What a helix-and-strand-edge site asks of a small binder

The target is a putative pterin-4-alpha-carbinolamine dehydratase from Actinomycetota. Its site poses a mixed chemical problem: a greasy helix face (F43, L47, V50) lies beside an exposed strand (V66, L68), with histidines and charged residues around them. A binder has to cover the greasy part without leaving the polar part unsatisfied. Every structure and outcome below is computed, not measured, so real binding may turn out differently.

Target sequence: MTGDAHEADETAPTSREDLDAAGLHDWAVQAGMLRTRLATGDFATGLRLVNRIGAAAEAAGHHPDVDLRYPHVDIGLISHDAGKLTARDTSLAREVSAIAAEEGIGAAPPED

Starting binder, 64 residues: SNFVLRLYQPLATDKDGNVTAVAVATKDADGNLSMRIEVYSDDLDGFAENFDEFMDRVKKFFGL

Co-folded model of the target and the binder:
Amino acid sequence: MTGDAHEADETAPTSREDLDAAGLHDWAVQAGMLRTRLATGDFATGLRLVNRIGAAAEAAGHHPDVDLRYPHVDIGLISHDAGKLTARDTSLAREVSAIAAEEGIGAAPPED
Amino acid sequence: SNFVLRLYQPLATDKDGNVTAVAVATKDADGNLSMRIEVYSDDLDGFAENFDEFMDRVKKFFGL
């Protein structure tokens, strides 16, 4: 059975309904990337979260775009080798959300 | 952009030595701080060490 390989190679969900079903309520697809905004409140808190997210990305072998400023951090994910969103993106997105939750930081799609 | 101060650091390279991720930290004329990490490829040799170094530089450079 090729189910695990299918999940790893398949296009990740893009609709609001599919993202919610995947546990990604705090994320949206914007400009082809899976994106969230972490409401960190100040730069130092954001830097701490980015450091934790960086460690998770390294452990996962998959890395996000990061945009840290006062008062938030924007995270963007895409699988460059596939040219699209894959399970690697959604898996890391859930880890990012978990890190934010552990730190007591609210997360929601960025305003566009 | 009107930046007073800028830190730039390549974070990763591919097997051919091309830069595949970069980090930039800035302080603009109004004193606003920002940091951006851009990833261009999944071939990211060296990322972990360069990321740790960059984060340390940002912390020291901005007094955080």

In the starting binder, strand 3 runs beside the target's strand: M35 and I37 form backbone hydrogen bonds with the target's L68 and V66. Helix 1 lays F51, M55, V58 and F62 over the target's helix. The parent sequence is the best design so far, beginning with this one. Each variant is built from it and replaces it only if predicted to bind better.

Take N18D/I37V/Y40S/M55I. In the binder, I37 pairs with and packs against the target's V66, M55 covers L47, V50 and N51, Y40 only brushes H80, and N18 touches nothing steadily. What do these swaps do to the strength of the complex?
Result: They are predicted to weaken it greatly, and the parent stays. The model gives no placement firm enough to read new contacts from, so the cause stays open among the four swaps.

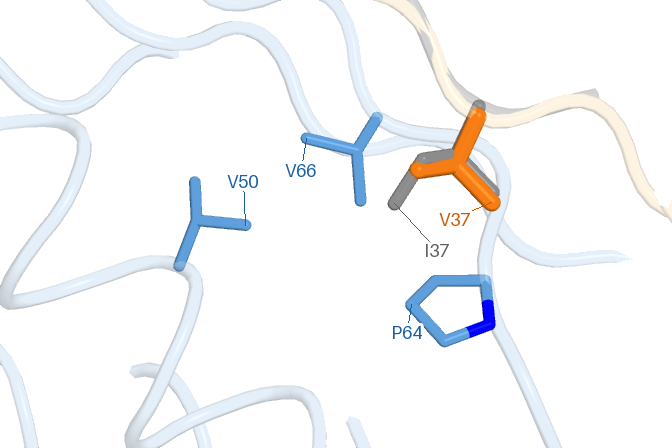
Binder I37V, old side chain gray and new one orange, with the target's V50, P64 and V66 in blue. Dashes in these pictures mark polar contacts in a single prediction; the text goes by what most predictions agree on, which may be fewer bonds.

Next comes L33R/F51Y. Binder L33 packs on the target's F43, and F51 on V50, N51 and G54. I need a binder at least as good as the parent sequence. Does this variant clear that bar?
Result: Yes, it is predicted to surpass it, and both swaps are carried forward. R33 still covers F43, while Y51 gives up its packing for a hydrogen bond to N51. Perhaps arginine's long chain can cover F43 while also carrying a charge, but the two swaps are not separated.

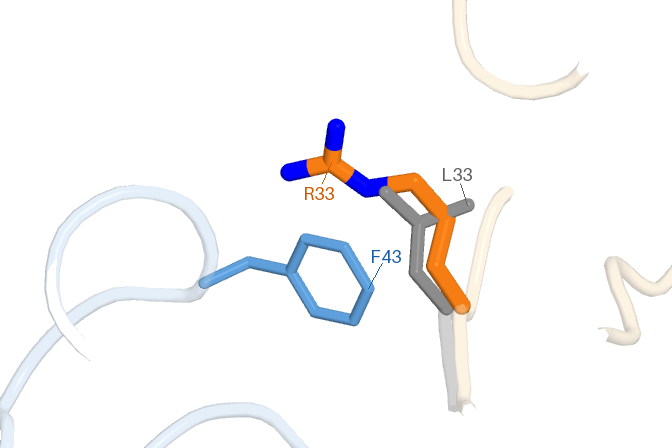
Binder L33R beside the target's F43.

Now Y40Q/Y51H. Binder Y40 grazes the target's H80, and Y51 hydrogen-bonds to N51. Comment on whether the pair favours or disfavours binding to the target.
Result: It is predicted to disfavour binding strongly, so the parent is kept. No new contacts can be read with confidence. Histidine's ring is smaller than tyrosine's and may fill the space less well, though Y40Q could share the blame.

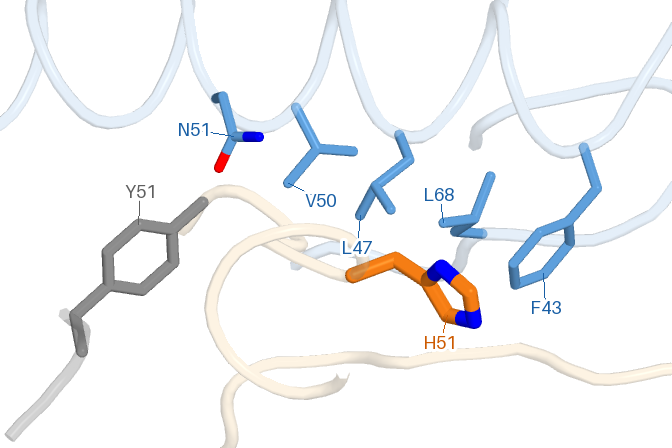
Binder Y51H, laid onto the earlier design's pose, near the target's F43, L47, V50, N51 and L68.

Consider R33Y/S34Y/S41H/M55S. Binder R33 packs on the target's F43 and M55 on L47; S34 lightly meets F43, L68 and R69, and S41 lightly meets H80 and D81. Does the variant leave binding intact?
Result: No, the prediction is a large loss, and the parent stands. The binder's placement is again too uncertain to show contacts. Serine is much smaller and more polar than methionine, which may leave L47 poorly covered, but four swaps arrive together.

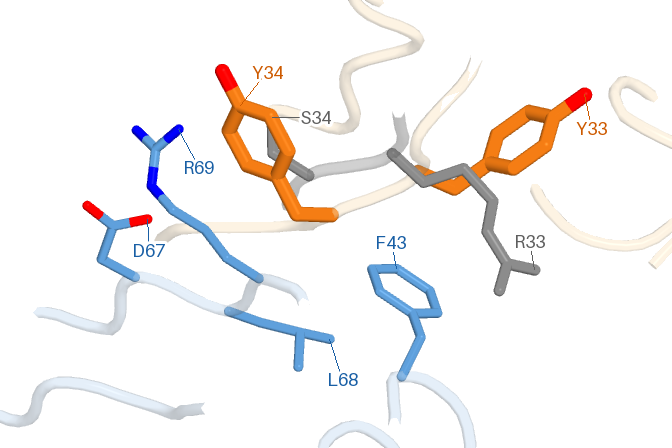
Binder R33Y and S34Y, laid onto the earlier design's pose, near the target's F43, D67, L68 and R69.

R33Q/R36F/S41E/F62I changes two binder residues that pack on the target's F43, namely R33 and F62. R36 packs on D67 near the like charge of R69, and S41 skims H80 and D81. Could these swaps cost the binder some of its grip on the target?
Result: Yes, the grip is predicted to loosen greatly, and none is kept. Yet Q33 and I62 still reach F43, F36 still packs on D67, and E41 still skims H80. M35 even gains F43. The listed contacts do not explain the size of the loss.

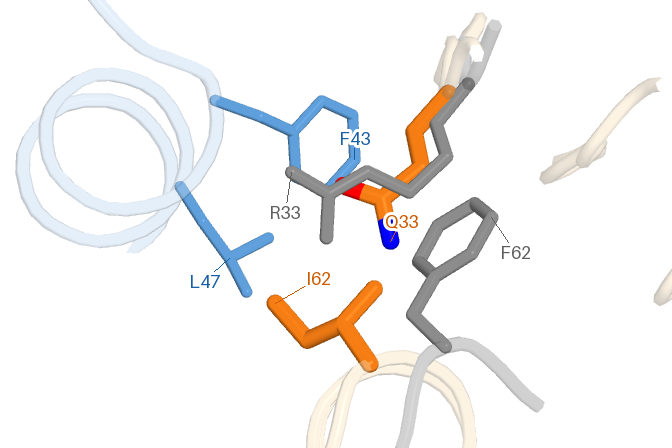
Binder R33Q and F62I with the target's F43 and L47.

Q9M is a single swap on strand 1, where binder Q9 has no steady contact with the target. How does the variant stack up against the parent sequence on binding?
Result: Far behind it, by prediction, so Q9 remains. The model no longer settles on a trustworthy placement. Contacts cannot explain this, since Q9 had none to lose; it warns that a residue away from the interface can still matter.

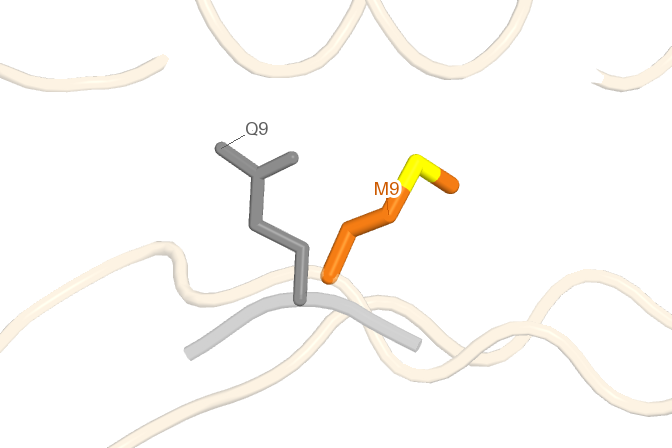
Binder Q9M, laid onto the earlier design's pose, with no target residue close enough to be drawn.

D45P is also a single swap, in a binder loop where D45 makes no steady contact with the target. What does it do to the strength of the complex?
Result: It is predicted to strengthen it, and P45 joins the parent sequence. P45 touches nothing on the target either, and R36 loses its packing on D67. The contacts do not account for the gain; proline's stiffness may steady the loop, but that is only a guess.

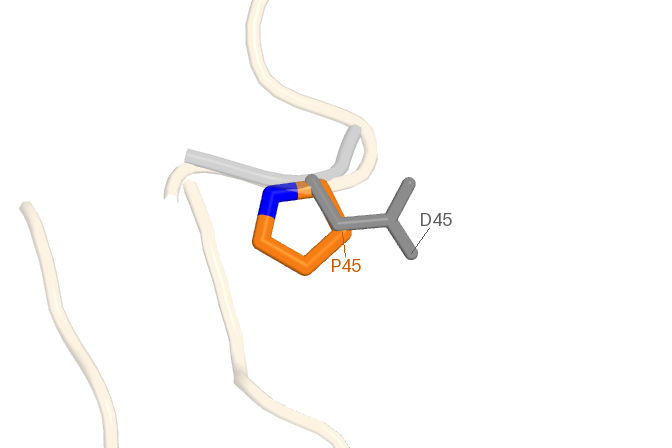
Binder D45P, with no target residue close enough to be drawn.

In R36A/D42S, binder R36 sits near the like charge of the target's R69. D42 packs on H80 and D81 and hydrogen-bonds to the backbone of both, despite D81's like charge. A binder no weaker than the parent sequence is needed. Does this one qualify?
Result: No, it is predicted to fall short, and the parent is unchanged. A36 merely brushes V66. S42 keeps D81, with hydrogen bonds to its backbone and side chain, but loses H80. Serine's smaller size may explain that lost reach, and easing two like-charge pairings does not rescue the variant.

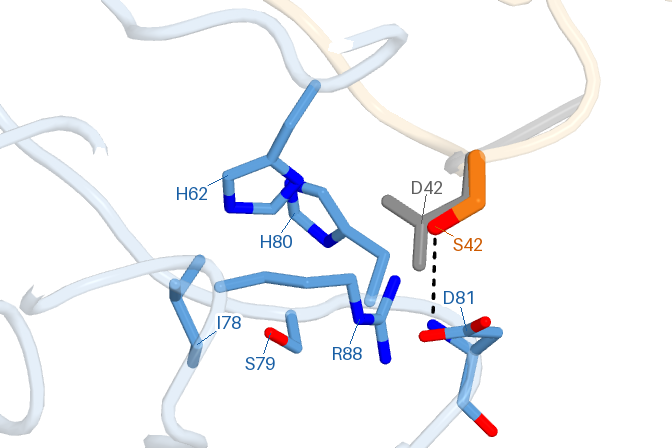
Binder D42S with the target's H62, I78, S79, H80, D81 and R88.

Y51K/M55I alters two neighbours on the binder's helix: Y51 hydrogen-bonds to the target's N51, and M55 packs on L47. Does the variant favour or disfavour binding?
Result: It is predicted to disfavour binding by a wide margin, and the parent holds. K51 only grazes N51 and G54, while I55 packs on both L47 and N51. The likelier weak point is therefore K51, a charged chain in place of an aromatic ring, though the swaps are not tested apart.

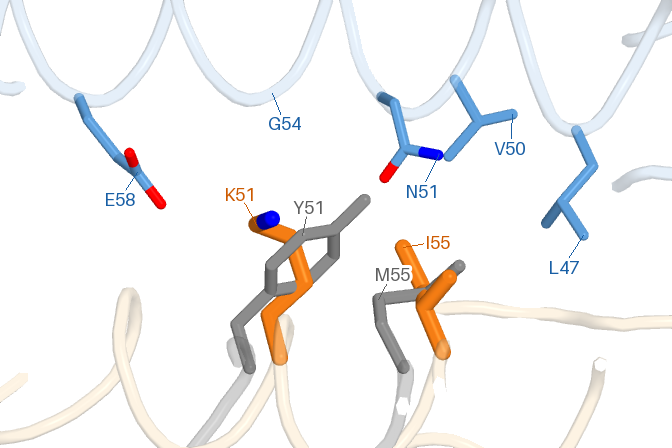
Binder Y51K and M55I with the target's L47, V50, N51, G54 and E58.

I37V/F47Y/M55I/F62S touches both halves of the binder's interface. I37 pairs with and packs on the target's V66, F47 packs on H63, M55 on L47 and F62 on F43. Is binding left intact?
Result: No, it is predicted to be badly impaired, and all four swaps are dropped. None of the new residues keeps a steady contact, and M35 loses L47 and V50 as well. Small, polar S62 may be a poor substitute for phenylalanine against F43, but the whole set fails together.

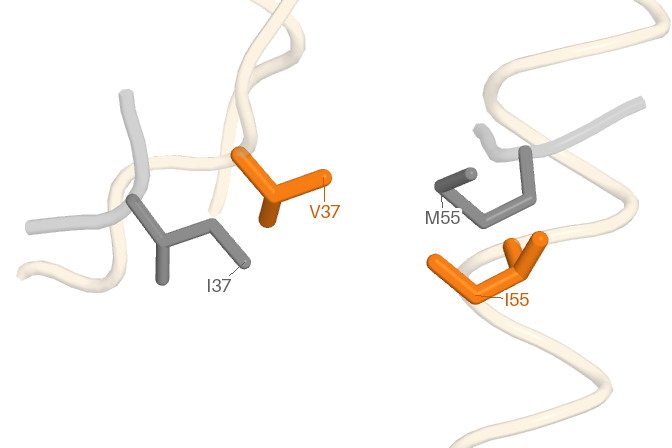
Binder I37V and M55I, with the old binder laid onto the new pose and no target residue close enough to be drawn.

R33V/S34E/M35V/S41N works mostly along strand 3. Binder R33 packs on the target's F43, S34 on R69, and M35 on L47, V50 and L68; S41 brushes H80. Could the variant lose some of its hold on the target?
Result: Yes, a large loss is predicted, and the parent is retained. V33 still covers F43, and E34 forms a salt bridge with R69 but sits near D67's like charge. V35 keeps its backbone hydrogen bond to L68 and gains F43, yet loses L47 and V50, probably because valine is shorter. N41 still only brushes H80.

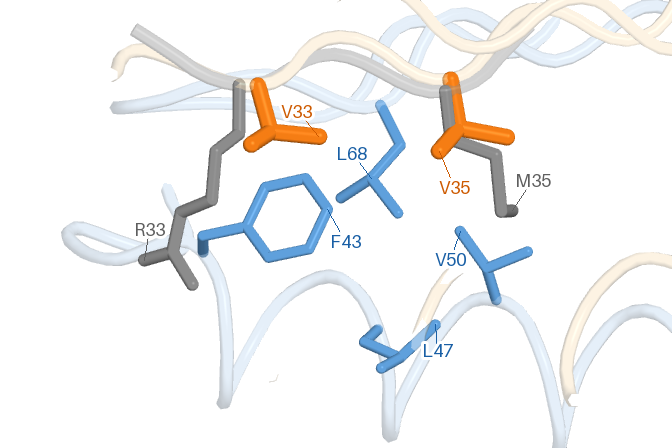
Binder R33V and M35V with the target's F43, L47, V50 and L68.

With A48Y/M55V, the swaps fall on the binder's helix, where A48 packs on the target's E58 and M55 on L47. How does the variant compare with the parent sequence on binding?
Result: Behind it, by prediction, so neither swap is kept. Y48 still packs on E58, but V55 loses L47 and only grazes N51. Valine's shorter side chain may be the reason for that loss; whether Y48 also hurts is unresolved.

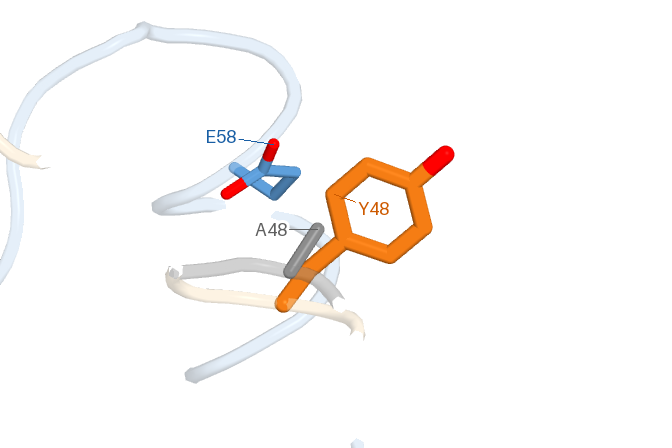
Binder A48Y beside the target's E58.

R36Q/I37L/Y51P/F62Y changes four binder positions. R36 lies near the target's R69, I37 pairs with and packs on V66, Y51 hydrogen-bonds to N51, and F62 packs on F43. What happens to the strength of the complex?
Result: It is predicted to weaken greatly, and the parent carries on. No dependable placement emerges, so new contacts cannot be described. Proline fits poorly inside a helix, which makes Y51P a reasonable suspect, not a proven one.

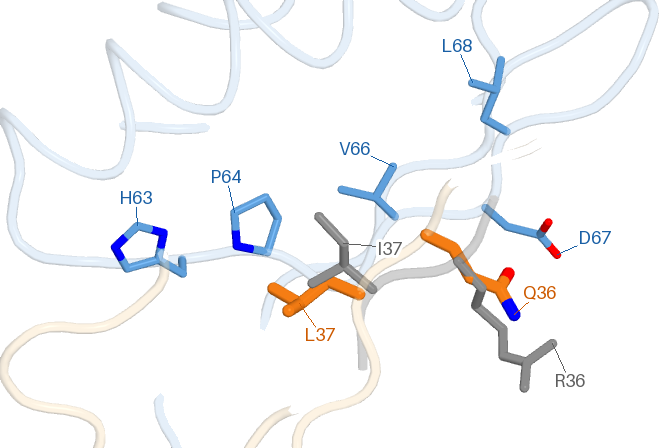
Binder R36Q and I37L, laid onto the earlier design's pose, near the target's H63, P64, V66, D67 and L68.

In S41A/L44W/M55Q/L64V, binder L44 packs on the target's H63 and M55 on L47, while S41 and L64 lightly touch H80 and L47. Is this variant at least a match for the parent sequence?
Result: No, it is predicted to fall far short, and nothing is carried forward. W44 loses H63, and Q55 trades L47 for a hydrogen bond to N51. A41 and V64 keep their light touches. Polar glutamine probably suits greasy L47 less well than methionine, but the loss cannot be assigned to one swap.

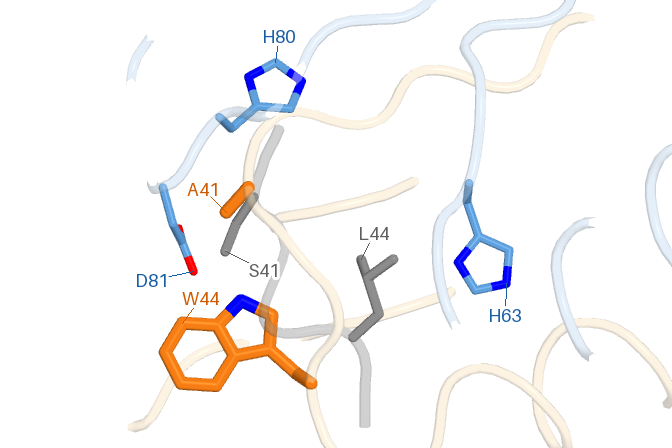
Binder S41A and L44W with the target's H63, H80 and D81.

L44N/Y51F/E53R/D56R begins with binder L44 packed on the target's H63 and Y51 hydrogen-bonded to N51. E53 and D56 have no steady contact. Comment on whether the set favours binding.
Result: It is predicted to favour binding, and all four swaps enter the parent sequence. N44 still packs on H63 and adds a hydrogen bond to it, a likely match of polar groups. F51 packs on V50, N51 and G54, M55 gains N51, and V58 gains L47. R53 and R56 touch nothing, so their share is unknown.

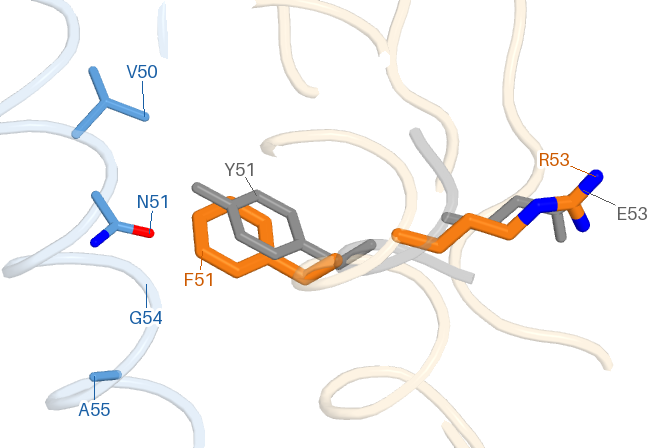
Binder Y51F and E53R with the target's V50, N51, G54 and A55.

L64F stands alone at the end of the binder, where L64 lightly touches the target's F43 and L47. Does it leave binding intact?
Result: Yes, essentially untouched by prediction, and L64 is kept. F64 packs on F43, A44 and L47, but M35 loses V50. The larger aromatic ring gains contact in one place while contact is lost in another, which may be why the net effect is nil.

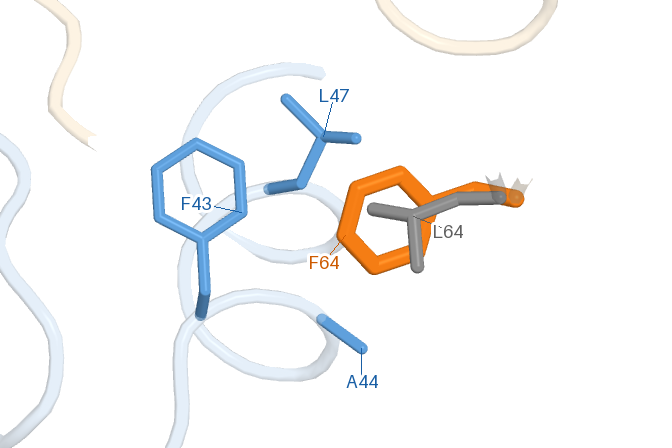
Binder L64F with the target's F43, A44 and L47.

Y40L is another single swap, at a binder loop position where Y40 barely meets the target's H80. Could it cost the binder some grip?
Result: No, the grip is predicted to stay about as before, and Y40 is kept. L40 meets H80 just as lightly, and R36 regains packing on D67. With so little contact before or after, this side chain probably matters little.

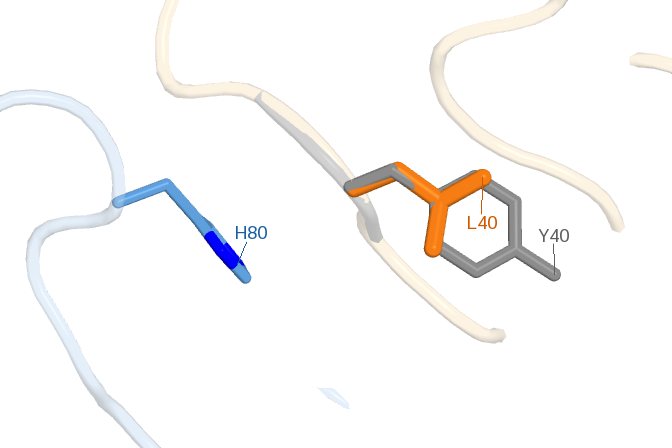
Binder Y40L beside the target's H80.

The overall best is the parent sequence that already carries L33R, L44N, D45P, F51 restored, E53R and D56R. It is predicted to bind far better than the starting binder.

Final binder: SNFVLRLYQPLATDKDGNVTAVAVATKDADGNRSMRIEVYSDDNPGFAENFDRFMRRVKKFFGL

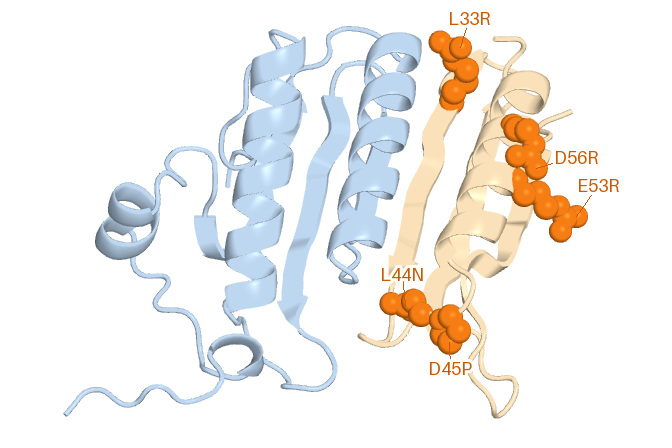
The whole final complex, target pale blue and binder pale orange, with side chains that differ from the start as orange spheres.

What does this target want from a binder? The predictions favor a greasy, well-filled helix face. Position 51 should be aromatic: phenylalanine and tyrosine both appear in improved designs, while histidine, lysine and proline appear only in losing sets. Keep methionine at 55 over the target's L47 and N51, and phenylalanine at 62 over F43; every replacement tried at either position came in a losing set, though never alone.

On the strand, keep I37 beside V66 and M35 across L47, V50 and L68. Even the modest changes from isoleucine to valine or leucine sit in losing sets, again with company. At 33, arginine is the predicted choice over F43; tyrosine, glutamine and valine all accompany losses.

Around the polar rim, asparagine at 44 suits H63, and aspartate at 42 appears worth keeping for its hydrogen bonds to the backbone of H80 and D81. Positions 40 and 64 look tolerant of the single swaps tried. Avoid trading long or aromatic side chains for small or polar ones on the greasy face, and avoid assuming that residues without contacts are free to change: D45P alone is predicted to help, and Q9M alone to do great harm.